Researcher: A single tryptophan sits among the arginines and valines of this site, on a winged helix-turn-helix domain-containing protein from Deinococcus. We start with a 94-residue minibinder.

Target: MSLPGGFTLQFLRREVTDPAGAALPLTPREFGLLEGFALQPERASSREELISRIWAGQPEVDSRVVDVYVGNLRRKLGEGVIVTVRGYGYRLGERGA

Starting binder: PSEEEIEELEMMTVDEMVRRLGKRAGVSEETIRKLQNWGRSFYEALEKGDDKRADEVLKKFVAEQEDIGLAELLELIVLALSRKNRRAKRAAQQ

Predicted starting complex, target first:
């Protein structure tokens, strides 16, 4: 799946490749979060919804941690990879936007 | 970490908890001190119920921190601090 900035999400390999085709290392949490957005690319999700889906076995995790992982994804993949939906949460950025 | 390990952490002071988790993660003394300073500010906001301040303090630390390898450590610290705050509030209701 094509991502903003020329990156590619490889679902079956569970990795992201840069525009040159080299693997971009993501942690399991970072990949899980990015994958969650990519499976529903038009869906805006609140921090609480993301915790429910991605941290399902850890119900007491503070939803604020989503901001930490979004920050890491933006640093690794570019600011456009994840869009802040003001007052609600986050969604996947648009390719070529 | 196990439920028992998290229960031990939540009974510690903020500084002790952050040091314990930071040493376990293998981060530098400088990083531990930065996390302790941030952790005190974050926990103070939790104690006051000031959600906007808690968000601001975390976002500011994340924006200022260049080490992207800290996410899991921050997740654990935030979890332990949130549980510590809930424990303190339950005790106050009794």
């Amino acid at each position: 799946m094509s991502l903003p900035g020329g990156f590619t999400l490889q679902f079956l390999r569970r990795e992201v490749t840069d525009p040159a085709g080299a693997a971009l290392p993501l942690t399991p949490r970072e990949f899980g979060l990015l994958e969650g957005f990519a499976l529903q690319p038009e869906r805006a999700s609140s921090r609480e919804e993301l915790i429910s889906r991605i941290w399902a076995g850890q119900p007491e995790v503070d939803s604020r941690v989503v901001d930490v992982y979004v920050g890491n994804l933006r640093r690794k993949l570019g600011e456009g990879v994840i869009v802040t939906v003001r007052g609600y949460g986050y969604r996947l950025g648009e390719r070529g936007a | 970490p196990s439920e028992e390990e998290i229960e031990e952490l939540e009974m510690m002071t903020v500084d002790e908890m952050v040091r314990r988790l930071g040493k376990r993660a293998g981060v530098s003394e400088e990083t531990i001190r930065k996390l302790q300073n941030w952790g005190r500010s974050f926990y103070e906001a939790l104690e006051k119920g000031d959600d906007k301040r808690a968000d601001e303090v975390l976002k500011k630390f994340v924006a200022e921190q260049e080490d992207i390898g800290l996410a899991e450590l921050l997740e654990l610290i935030v979890l332990a601090l949130s549980r510590k705050n809930r424990r303190a509030k339950r005790a106050a209701q009794q």

How do they meet?

Modeller: The binder's fourth and fifth helices and their connecting loop lie against the target's helix running from Arg64 to Lys76 and its neighbouring loops, one of which carries Trp55. All structures and binding outcomes here are computed, not measured. Each candidate is compared with the template, the best design so far.

Researcher: Does changing the binder's glutamate 72 to glutamine reduce predicted affinity?

Modeller: Yes, it reduces it. In helix five, Glu72 hydrogen-bonds to the target's Thr27, whereas glutamine only grazes the target's Tyr69. Their shapes are similar, so the charge may matter.

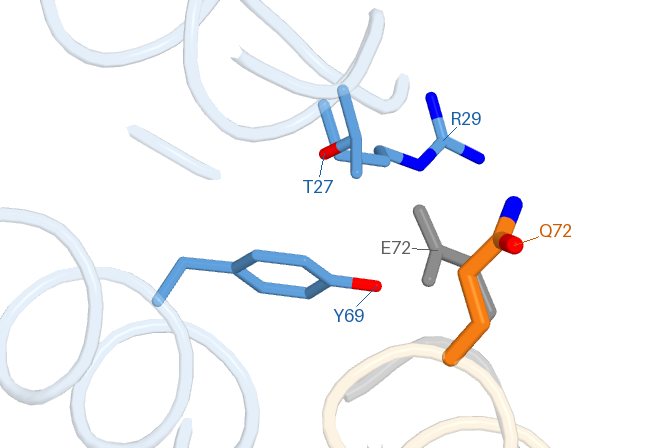
Glutamate 72 to glutamine near the target's Thr27, Arg29 and Tyr69, with the old side chain gray, the new orange and target residues blue. Dashes in these pictures mark polar contacts in a single prediction; the discussion ignores those that don't recur across predictions.

Researcher: What does isoleucine 68 to tyrosine, in the binder's loop, do?

Modeller: Predicted binding is about unchanged. Tyrosine keeps the backbone hydrogen bond to the target's Asn72 and still rests against Arg75, but leaves Lys76. The binder's Gln65 also loses its backbone bond to Arg75. The template stays.

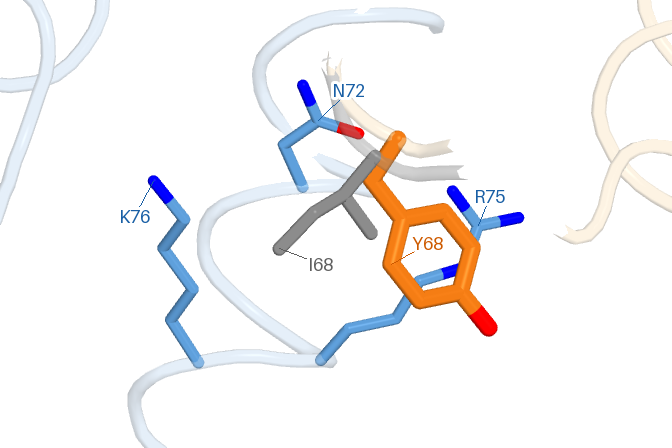
Isoleucine 68 to tyrosine beside the target's Asn72, Arg75 and Lys76.

Researcher: Is the binder's glutamate 72 to methionine better, worse or a tie?

Modeller: Far worse in the prediction, with no reliable bound arrangement. Methionine lacks the carboxylate that bonds to the target's Thr27, which may contribute.

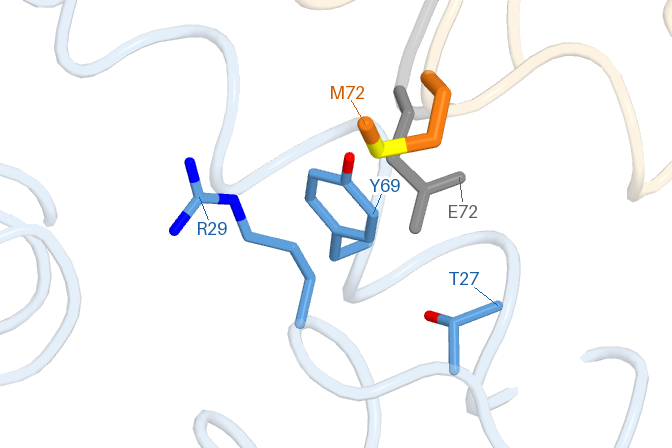
Glutamate 72 to methionine near the target's Thr27, Arg29 and Tyr69.

Researcher: Does aspartate 55 to glycine, in binder helix four, lower affinity?

Modeller: No, predicted affinity stays about level, and the template stands. Salt bridges to the target's Arg47 and Arg64 disappear, and the binder's Phe42 comes off Arg64. However, Asp55 also sits near the target's negative Asp67, so relieving that repulsion may offset the losses.

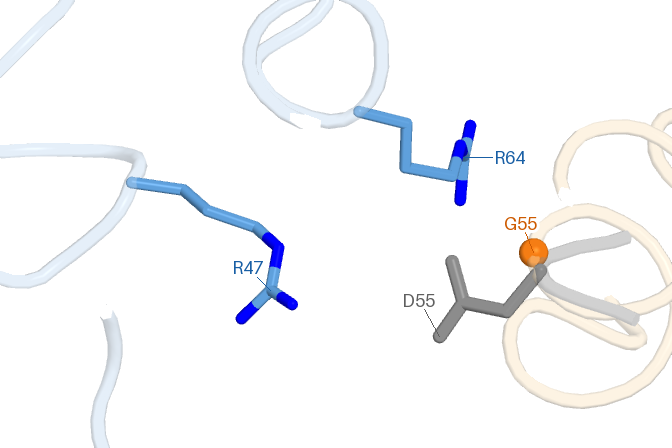
Aspartate 55 to glycine beside the target's Arg47 and Arg64.

Researcher: What follows from glutamate 75 to alanine, in binder helix five?

Modeller: Predicted binding weakens. Glu75 forms a salt bridge with the target's Arg29, hydrogen-bonds to Trp55 and Tyr69, and leans on Trp55 and Val65. Alanine only contacts Tyr69. Other contacts shift both ways, but losing this polar network is the likely cost.

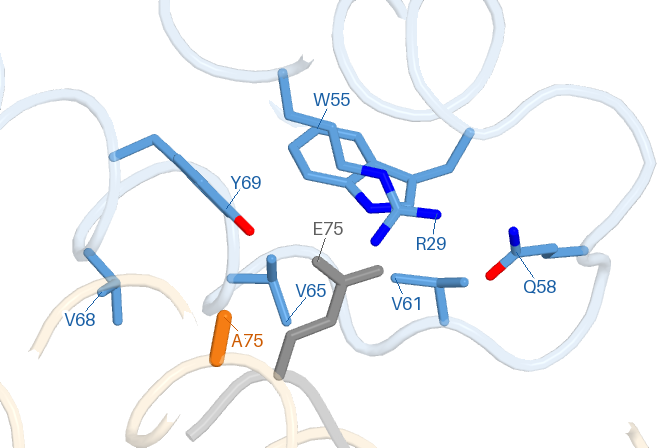
Glutamate 75 to alanine among target residues including Arg29, Trp55, Val65 and Tyr69.

Researcher: How would you tag the binder's glutamate 72 to valine?

Modeller: Worse, as modelled, and its placement is uncertain. Valine is short and nonpolar, so it cannot replace the hydrogen bond to the target's Thr27.

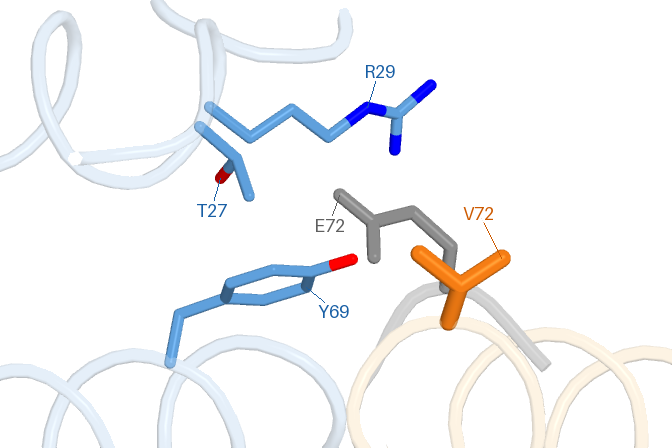
Glutamate 72 to valine near the target's Thr27, Arg29 and Tyr69.

Researcher: Does aspartate 51 to leucine, in binder helix four, cost affinity?

Modeller: Yes, the predicted loss is large, and no dependable complex emerges. Asp51 pairs with the target's Arg64, and leucine offers that positive charge no partner, a plausible cause.

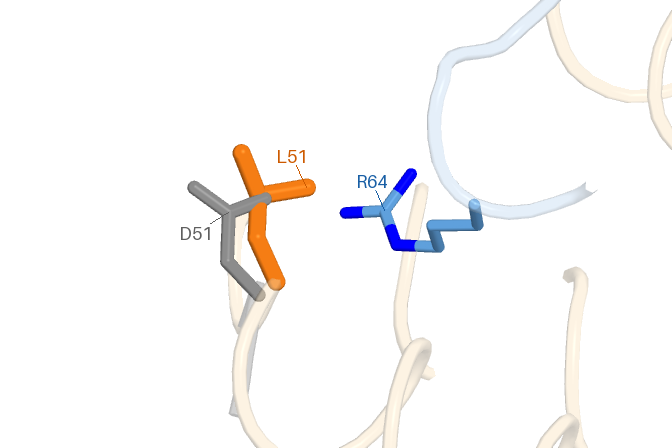
Aspartate 51 to leucine, overlaid on the template's pose beside the target's Arg64.

Researcher: What is the consequence of the binder's aspartate 55 to glutamine?

Modeller: Binding is predicted to weaken. Glutamine lies against the target's Arg64 without either salt bridge, and the binder's Lys59 now sits near the target's like-charged Arg47. Glycine loses those bridges harmlessly, so the added bulk or new repulsion may be responsible.

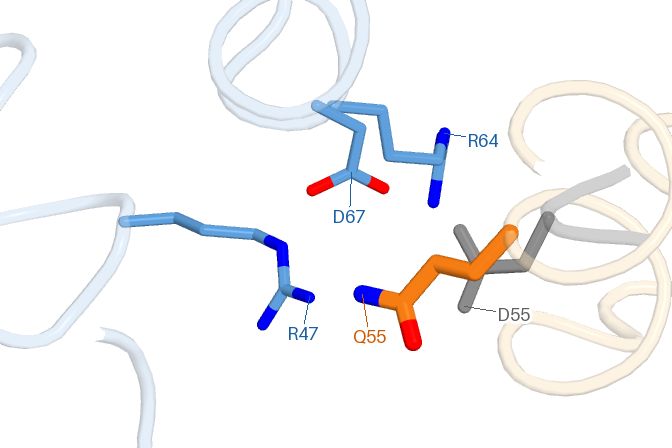
Aspartate 55 to glutamine near the target's Arg47, Arg64 and Asp67.

Researcher: Where does alanine 63 to leucine, in binder helix four, rank?

Modeller: Roughly a predicted tie, so it is not kept. Both residues only brush the target's Arg75, and the larger one finds no extra contact.

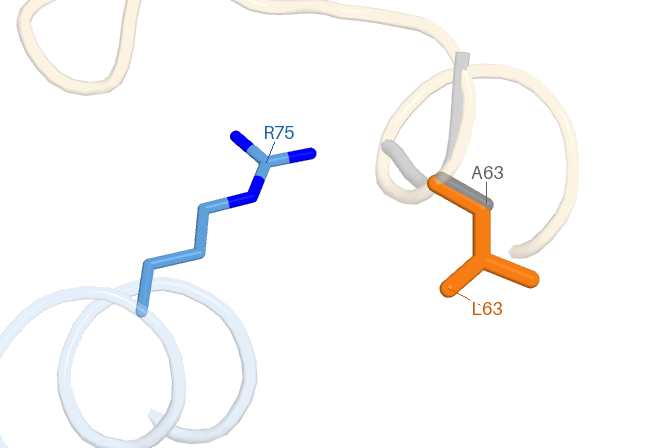
Alanine 63 to leucine near the target's Arg75.

Researcher: Does arginine 86 to leucine, in binder helix five, reduce affinity?

Modeller: Yes, according to the prediction. Arg86 forms a salt bridge with the target's Glu60, while leucine makes no lasting target contact. That charge pair appears useful.

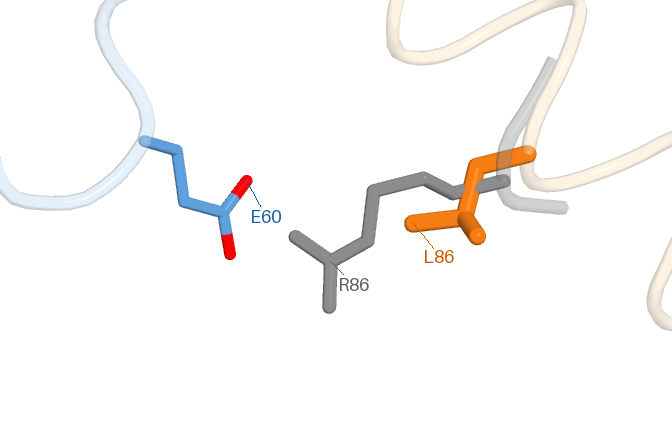
Arginine 86 to leucine near the target's Glu60.

Researcher: What happens with the binder's arginine 86 to glutamate?

Modeller: Modelled binding becomes weaker, with no trustworthy pose. An acid would repel the target's Glu60 where arginine attracts it, so both replacements suggest a preference for positive charge.

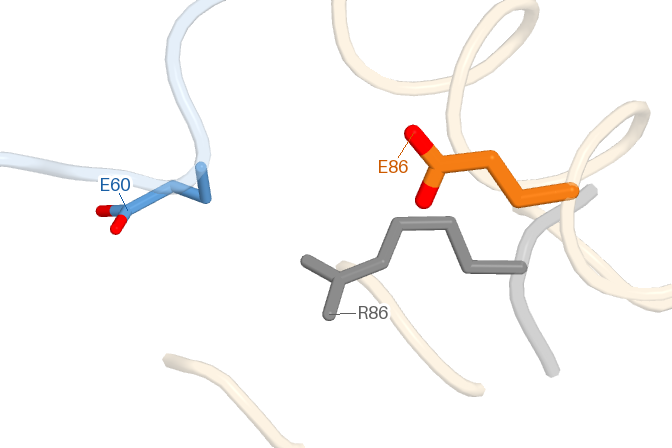
Arginine 86 to glutamate near the target's Glu60.

Researcher: Better, worse or tie for the binder's isoleucine 68 to leucine?

Modeller: Better in the prediction, and this candidate becomes the template. Leucine keeps the backbone bond to the target's Asn72 and the packing against Arg75 and Lys76, and now nestles against Asn72 too. Branching farther from the backbone may fit this surface better, whereas tyrosine's bulk brings no gain.

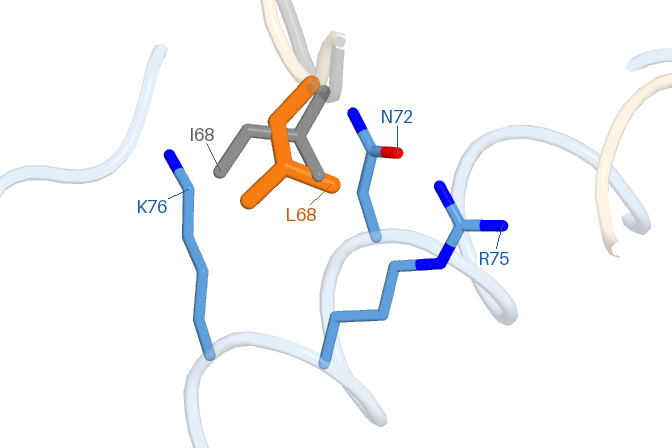
Isoleucine 68 to leucine beside the target's Asn72, Arg75 and Lys76.

Researcher: Does the binder's glutamate 72 to lysine lower affinity?

Modeller: Yes, predicted affinity falls. In this template Glu72 only skims the target's Thr27 and Tyr69, and lysine skims just Tyr69. Among shifts elsewhere, the binder's Leu68 loses its packing against the target's Asn72. Such faint contacts explain little, but every replacement removes a negative charge, which the target's nearby Arg29 may favor.

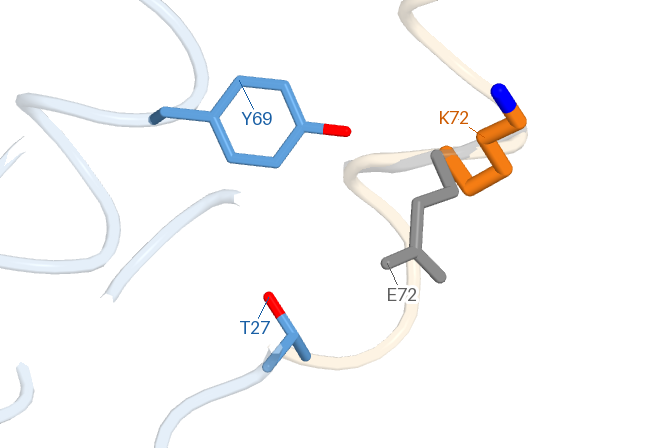
Glutamate 72 to lysine near the target's Thr27 and Tyr69.

Researcher: What effect does glutamate 7 to lysine have, in binder helix one?

Modeller: Essentially none on predicted binding, so the template stays. Neither residue keeps contact with the target, which probably makes the charge reversal irrelevant.

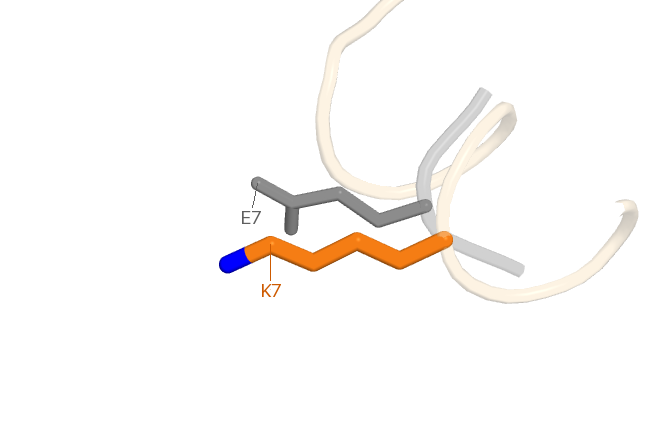
Glutamate 7 to lysine, with no target residue close enough to draw.

Researcher: How do you tag leucine 79 to asparagine, in binder helix five?

Modeller: Far better, as predicted, making it the new template. Leucine rests on the target's Glu60, while asparagine sits against Val61 and hydrogen-bonds to the backbone of Asp62. A small amide seems to suit this polar loop. Elsewhere, the binder's Lys59, Leu74 and Glu75 gain packing against the target's Asp67, Val68 and Tyr69, respectively. The gain comes despite binder Glu75 losing its Arg29 bridge and Trp55 packing, and binder Leu68 its Asn72 packing.

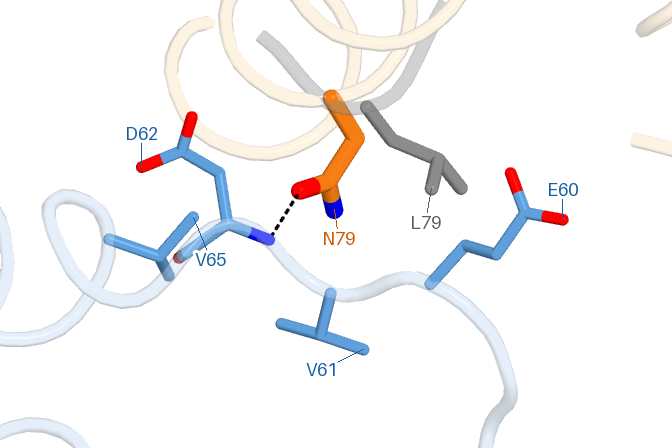
Leucine 79 to asparagine beside the target's Glu60, Val61, Asp62 and Val65.

Researcher: Does the binder's aspartate 55 to isoleucine reduce affinity?

Modeller: Yes, sharply in the prediction, leaving no convincing pose. Isoleucine cannot pair with the target's Arg47 or Arg64. Taken with glycine and glutamine, this suggests the spot tolerates losing a side chain but not gaining a larger, uncharged one.

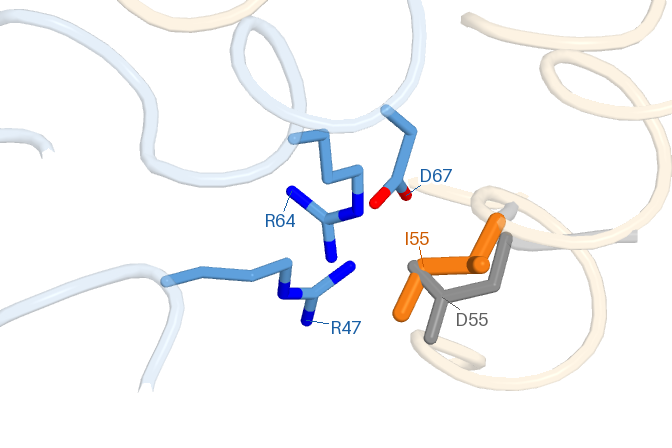
Aspartate 55 to isoleucine, overlaid on the template's pose near the target's Arg47, Arg64 and Asp67.

Researcher: Which design is best overall?

Modeller: The one carrying isoleucine 68 to leucine and leucine 79 to asparagine. It is predicted to bind far better than the start, with a confidently modelled interface.

Final binder: PSEEEIEELEMMTVDEMVRRLGKRAGVSEETIRKLQNWGRSFYEALEKGDDKRADEVLKKFVAEQEDLGLAELLELIVNALSRKNRRAKRAAQQ

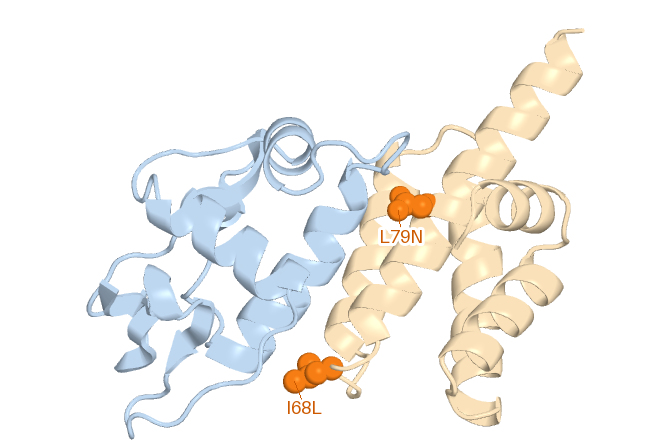
The final complex, with the target pale blue, the binder pale orange and the changed side chains as orange spheres.

Researcher: What does this target want from a binder?

Modeller: The predictions favor a nonpolar centre flanked by matched polar groups. The binder's Leu58, Val62, Leu74 and Val78 cover the target's Val65 and Val68, though no edit tests them. Leucine suits binder position 68, against the target's Arg75 and Lys76, and asparagine suits 79, where it reaches the target's Asp62 backbone.

They also favor the binder's Asp51 facing the target's Arg64, Arg86 facing its Glu60, and Glu75 bonding to its Trp55 and Tyr69. Keep glutamate at binder position 72, and aspartate or glycine at 55. Avoid nonpolar replacements at binder positions 51, 72, 75 and 86, charge reversals at 72 and 86, and larger uncharged side chains at 55.